# Tuning an antibody Fv against a RelE/StbE family toxin

The starting design is an antibody Fv that sits across a largely helical face of its target, a RelE/StbE family mRNA interferase toxin from Bdellovibrionales.

Target: MTQIRNTKKCKKRFKKDIERGLFSREDLIVLKLWAKEMEEFGPKYIEDSYEWRDHALERQWQGYRASCFSTSGRIIYKIIDEKTVEICEVERITPDHDYKK

Starting design: VH: DVQLQESGPSLVKPSQTLSLTCSVTGDPVLAPHLSWIRKFPGNRLEYMGYVTYDGRTYYNPSLKSRISITRDTSKNQYYLDLNSVTTEDTATYYCANHKLEYWGQGTLVTVSA VL: DIVLTQSPATLSVTPGNSVSLSCRASQSVSSFLHWYQQKSHESPRLLIKAASRRDSGIPSRFSGSGSGTDFTLSINSVETEDFGMYFCQQFKSSIHTFGGGTKLEIK

This is the structural model for those sequences.
Amino acid sequence: MTQIRNTKKCKKRFKKDIERGLFSREDLIVLKLWAKEMEEFGPKYIEDSYEWRDHALERQWQGYRASCFSTSGRIIYKIIDEKTVEICEVERITPDHDYKK
Amino acid sequence: DVQLQESGPSLVKPSQTLSLTCSVTGDPVLAPHLSWIRKFPGNRLEYMGYVTYDGRTYYNPSLKSRISITRDTSKNQYYLDLNSVTTEDTATYYCANHKLEYWGQGTLVTVSA
Amino acid sequence: DIVLTQSPATLSVTPGNSVSLSCRASQSVSSFLHWYQQKSHESPRLLIKAASRRDSGIPSRFSGSGSGTDFTLSINSVETEDFGMYFCQQFKSSIHTFGGGTKLEIK
């Protein structure tokens, strides 16, 4: 069982990006699907799913992973074990492939 | 909840293209990626491939030269084209979400001269 | 391709008795395996998700177990409506595969 948790920074930035119209309606639908699959099947399933193109990040993002919800859109997250619960902590949801900022 | 419904001709001649439509209604979160599956006489199931919400396709290698799966987001419809059919393509064709949790009722397509 | 081998091909059972159906994968699929029931003239019905989780509305007499390569569907106290075909399906790879099926029939 995996719980999804968004960081404060992620929530704030995501809300701002939505208000600026940077996500299509389809992007938001696919993000909801990603969340449903992560909660239901866990991070190993997401890692193995070709449609997510999930991959480990390097350098300054060491320990994080990215899933693709569109051609350019990325979900950046890490997995944290808290006793009996696996936590997927979402650090960033970016509509463009520019997570170096 | 999501509902899926296959439609198209029930009879196709050899060498022609088999073309089917899947219409999707209900909660779009449940089926943004759409799969086609077929069941042959004798109860063998074959996963044919899928299309993602953004148009990427992944096909069973056994069909890769003959299959095309496309979508029309404005109609919530998905399409299967299978080229150059033979009698061996006679099957019941299903659409389903990519993880195969929600299935249409299926449509029998017979390939016969 | 990940090959799924189901056994037995046919299973004859008297209603009220319990049965187990086997599905073996040619390589590990972790827990990413579904079980389906298909009766004549119907679409497949999802029974068990991810090896062990009953889908909504599935009777508690159905249960699934296993991980990796060896999976079991158990039916406790088989009822007459349970007769039909049962398929396993892996969803670890994007190109899913199905087992050949087990026919559950009245003894």

Numbering runs sequentially along each chain. Binder residues are labelled VH or VL, and unlabelled residues belong to the target. All structures and binding changes here are computed predictions, not measurements.

CDR-H1 lies against Ile29, Lys32, Leu33 and Lys36, while CDR-H2 and CDR-H3 both reach Glu51. VL covers Glu40, Phe41 and Tyr45. Each candidate is compared with the parent, the best design so far.

## Serine in place of VL Arg53

With serine in place of VL Arg53, predicted affinity is about the same. This CDR-L2 arginine packs against Glu40 and hydrogen-bonds to its backbone, whereas serine makes no lasting contact. VH Tyr50 also loses its hydrogen bond to Glu51. These interactions appear dispensable here, but removing them gains nothing, so the parent stays.

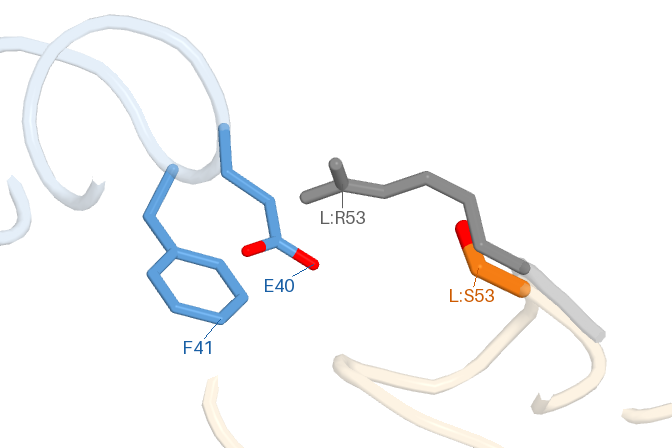
Serine in place of VL Arg53 near Glu40 and Phe41, with the old side chain gray, the new one orange and target residues blue. Here and below, any dashes link polar atoms that lie close in one sampled model; some don't hold up in repeat predictions, and the text doesn't count them.

## Glutamate in place of VL Phe91

According to the prediction, glutamate in place of VL Phe91 makes the binder worse at holding the target. The CDR-L3 phenylalanine packs against Phe41 and Tyr45, and the candidate has no reliable pose. An aromatic patch probably offers a charged carboxylate little compensation for lost water.

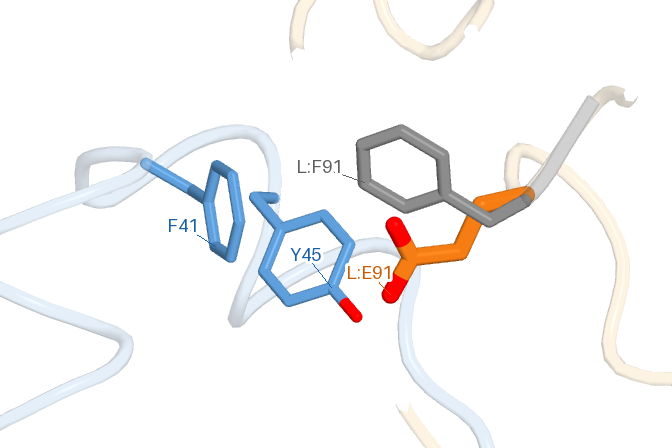
Glutamate in place of VL Phe91, laid onto the parent's pose beside Phe41 and Tyr45.

## Asparagine in place of VL Ser30

One would expect the candidate with asparagine in place of VL Ser30 to bind more tightly than the parent. The CDR-L1 serine has no stable contact, and asparagine only grazes Lys44. Elsewhere, VH Arg56 gains packing on the target's Arg53, VH Lys99 trades its Tyr45 hydrogen bond for packing on Phe41, and VH Tyr53 leaves Ser70. These mixed shifts do not clearly explain the gain. This candidate becomes the parent.

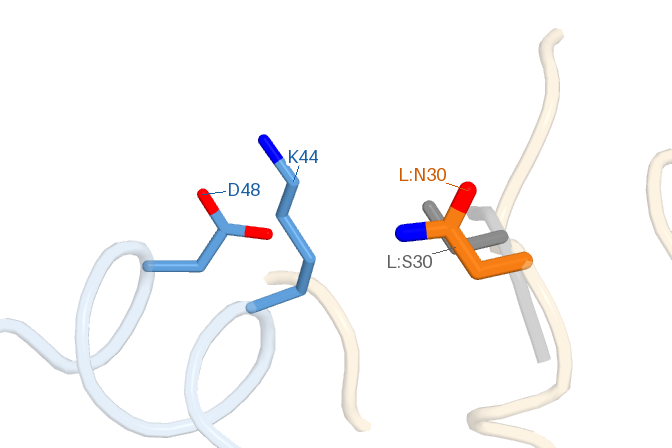
Asparagine in place of VL Ser30, with Lys44 and Asp48.

## Leucine in place of VL Phe91

With leucine in place of VL Phe91, computed affinity is lower. Leucine only brushes Tyr45, where the ring packed against both target aromatics. VL Lys92 loses its salt bridge to Asp48 and VL Ser94 its hydrogen bond to the target's Tyr50 backbone, although VH Lys99 gains contacts with Tyr45 and Glu51. Hydrophobicity alone seems insufficient.

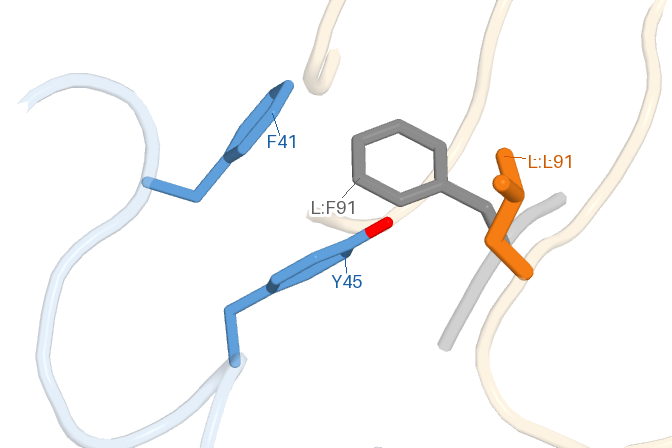
Leucine in place of VL Phe91, with Phe41 and Tyr45.

## Serine in place of VH His98

Serine in place of VH His98 is predicted to weaken the binder's hold. In the parent, this CDR-H3 histidine makes only slight contact with Glu51; serine grazes Glu37 and Glu51. Despite new contacts at Ile29 and Tyr45, both VH His33 and VH Tyr50 lose their interactions with Glu51. The histidine may help position these neighbours.

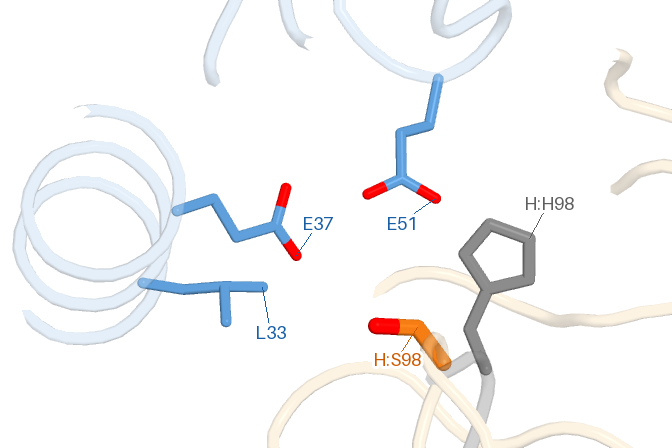
Serine in place of VH His98, with Leu33, Glu37 and Glu51.

## Methionine in place of VL Phe91

The candidate with methionine in place of VL Phe91 is expected to bind far more weakly than the parent. No dependable pose emerges. Methionine is nonpolar but flexible, and presumably cannot reproduce the flat surface that phenylalanine presents to Phe41 and Tyr45.

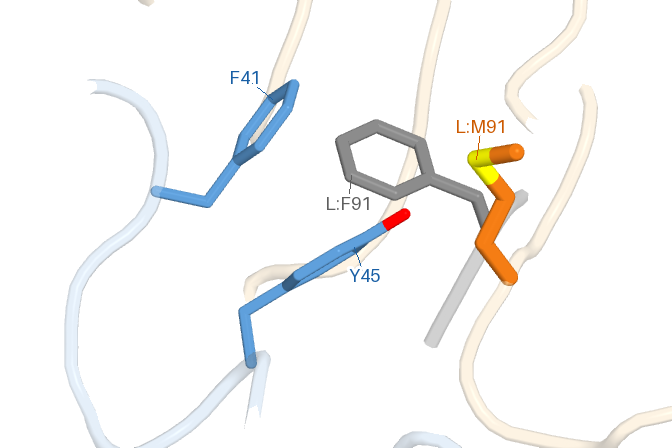
Methionine in place of VL Phe91, with Phe41 and Tyr45.

## Glutamate in place of VH Pro28

With glutamate in place of VH Pro28, modelled affinity is essentially unchanged. This CDR-H1 position exchanges packing on Ile29 for a salt bridge with Arg25, while VH Arg56 loses contact with the target's Arg53. The gains and losses may cancel, and proline is retained.

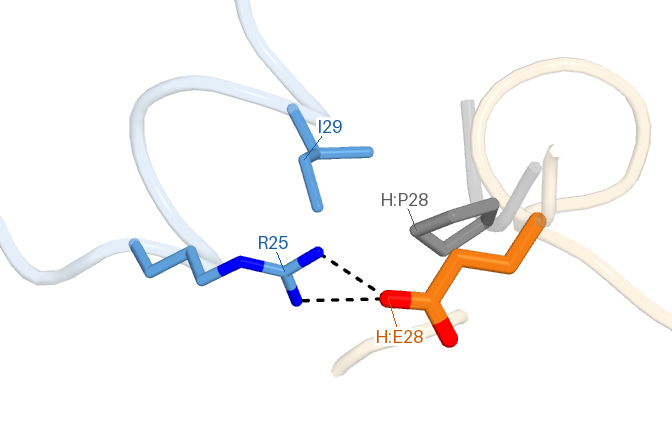
Glutamate in place of VH Pro28, with Arg25 and Ile29.

## Glutamine in place of VH Lys99

According to the prediction, glutamine in place of VH Lys99 makes the binder better at holding the target. The CDR-H3 lysine packs against Glu37 and Phe41 and forms a salt bridge with Glu40. Glutamine keeps only the Phe41 contact but adds a hydrogen bond to Tyr45. VH Glu101 gains a salt bridge with Lys36 and VL His34 packs on Phe41, though VH Arg56 leaves the target's Arg53. A neutral amide may suit these aromatic surroundings better than a charge. The mutation is carried forward.

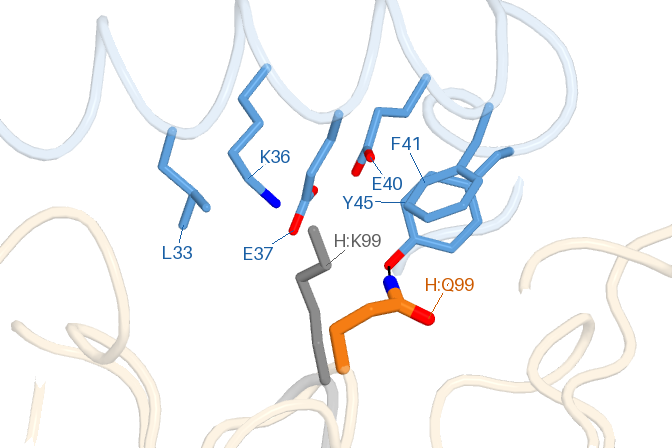
Glutamine in place of VH Lys99, with Lys36, Glu37, Glu40, Phe41 and Tyr45.

## Tryptophan in place of VL Phe32

One would expect tryptophan in place of VL Phe32 to give weaker binding than the parent. Both rings pack against Lys44 and Tyr45 from CDR-L1, and tryptophan also reaches Asp48. The contacts do not explain the decline, though the larger ring may fit less comfortably.

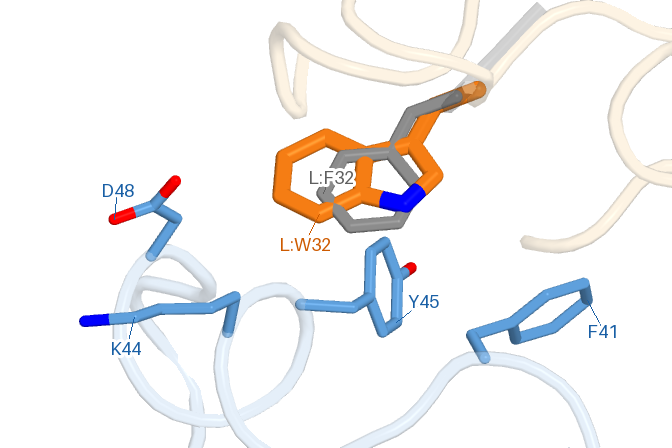
Tryptophan in place of VL Phe32, with Phe41, Lys44, Tyr45 and Asp48.

## Tyrosine in place of VH Arg56

With tyrosine in place of VH Arg56, predicted affinity stays about level. The CDR-H2 arginine packs against Glu51 and hydrogen-bonds to its backbone; tyrosine instead packs and hydrogen-bonds with the target's Arg53. VH Asp54 adds a salt bridge to that residue, and VH Thr52 and VH Tyr58 also gain contacts. The two arrangements appear comparable, and the parent stays.

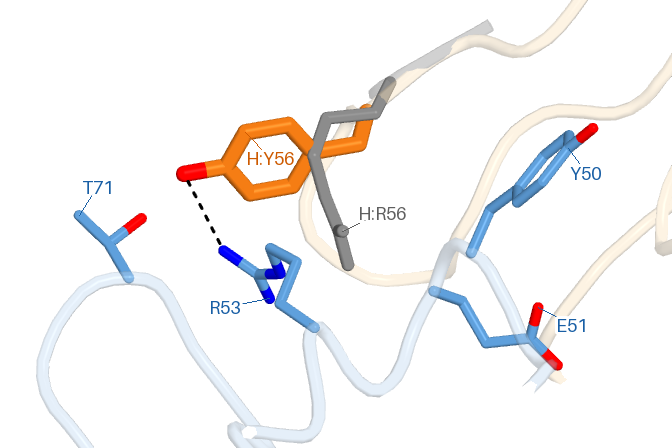
Tyrosine in place of VH Arg56, with the target's Tyr50, Glu51, Arg53 and Thr71.

## Phenylalanine in place of VH Gln99

Phenylalanine in place of VH Gln99 makes the binder far worse at holding the target, according to the prediction. The ring packs against Glu37, Phe41 and Tyr45 but cannot supply glutamine's hydrogen bond to Tyr45. VL Ser94 also loses its bond to the target's Tyr50 backbone. This position seems to need a slimmer, polar side chain.

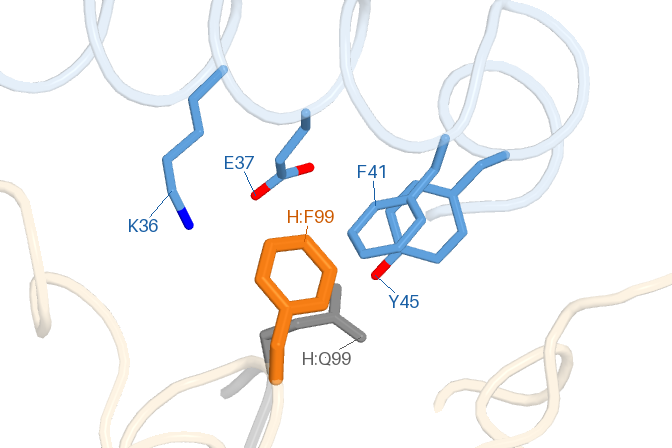
Phenylalanine in place of VH Gln99, with Lys36, Glu37, Phe41 and Tyr45.

## Tyrosine in place of VL Phe91

The candidate with tyrosine in place of VL Phe91 is expected to bind far more weakly than the parent. Although it adds only a hydroxyl to the ring that meets Phe41 and Tyr45, its pose is uncertain. Together with the earlier substitutions, this suggests a site matched to phenylalanine in both shape and nonpolar character.

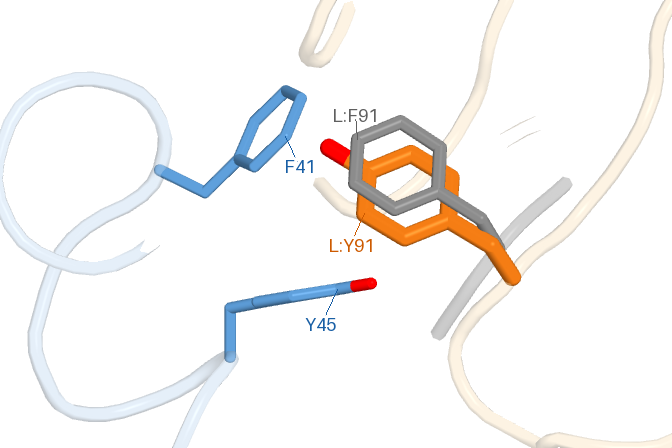
Tyrosine in place of VL Phe91, with Phe41 and Tyr45.

## Asparagine in place of VL Ser94

With asparagine in place of VL Ser94, computed affinity hardly changes. Both residues pack against the target's Tyr50 from CDR-L3 and hydrogen-bond to its backbone. Extra VH packing on that tyrosine and Lys36 brings no evident benefit. Either small polar residue seems adequate, and serine remains.

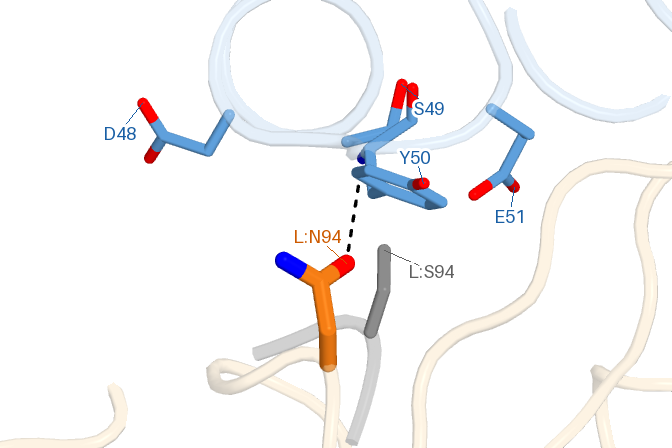
Asparagine in place of VL Ser94, with the target's Asp48, Ser49, Tyr50 and Glu51.

## Alanine in place of VH Pro32

Alanine in place of VH Pro32 is predicted to strengthen the binder's hold. Proline packs against Leu33, whereas alanine only skims Ile29 and Leu33. However, VH Val29 now packs on Leu33, VH Leu30 on Lys36 and VH Thr52 on Glu51. Removing the rigid ring may let CDR-H1 settle against the helix. This candidate becomes the parent.

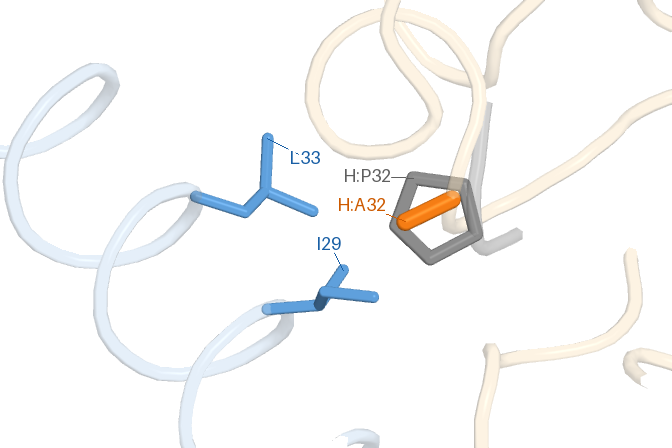
Alanine in place of VH Pro32, with Ile29 and Leu33.

## Glutamate in place of VH Tyr53

One would expect glutamate in place of VH Tyr53 to bind the target more weakly than the parent. The CDR-H2 tyrosine packs against Glu26, Ile29 and Val30, and glutamate keeps only the last two. VH Val29 and VH Leu30 lose their packing on Leu33 and Lys36. A negative charge probably suits neither this nonpolar patch nor nearby Glu26.

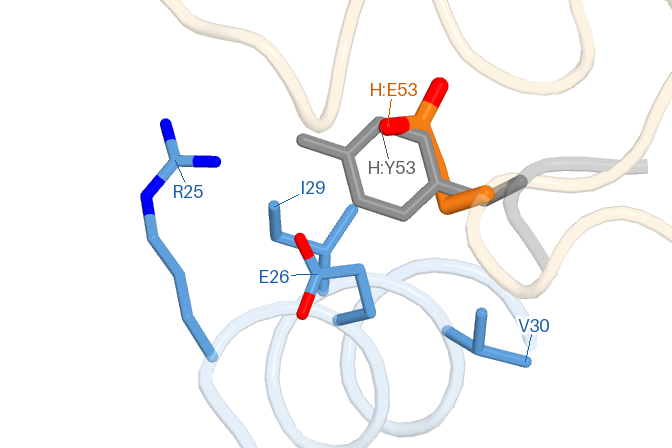
Glutamate in place of VH Tyr53, with Arg25, Glu26, Ile29 and Val30.

## What the target asks of a binder

The best design carries VL Asn30, VH Gln99 and VH Ala32. Its interface is confidently modelled, and it is predicted to bind far better than the start.

Final design: VH: DVQLQESGPSLVKPSQTLSLTCSVTGDPVLAAHLSWIRKFPGNRLEYMGYVTYDGRTYYNPSLKSRISITRDTSKNQYYLDLNSVTTEDTATYYCANHQLEYWGQGTLVTVSA VL: DIVLTQSPATLSVTPGNSVSLSCRASQSVNSFLHWYQQKSHESPRLLIKAASRRDSGIPSRFSGSGSGTDFTLSINSVETEDFGMYFCQQFKSSIHTFGGGTKLEIK

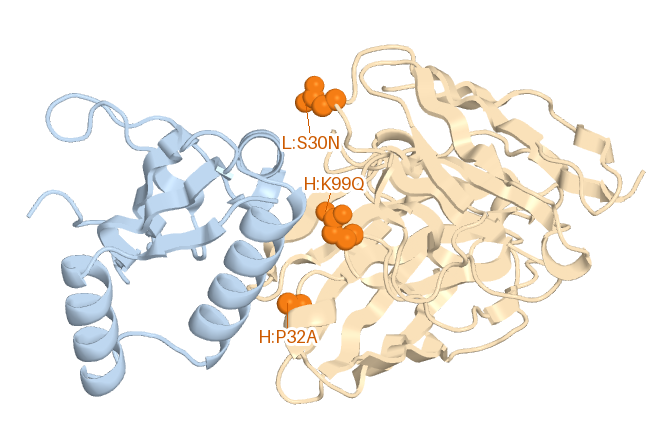
The final complex, with the target pale blue, the binder pale orange and side chains that differ from the start as orange spheres.

At the Phe41 and Tyr45 patch, the predictions favor phenylalanine at VL positions 91 and 32, with a neutral amide at VH position 99. Along the helix bearing Ile29, Val30 and Leu33, they favor VH Tyr53 and a small alanine at VH position 32. They also favor keeping VH His98 near Glu51 and asparagine at VL position 30. VH positions 28 and 56 and VL positions 53 and 94 tolerate the alternatives tried.

The changes to avoid, on these predictions, are any tested replacement of VL Phe91, bulkier side chains at VL position 32 or an aromatic ring at VH position 99, and a negative charge at VH position 53.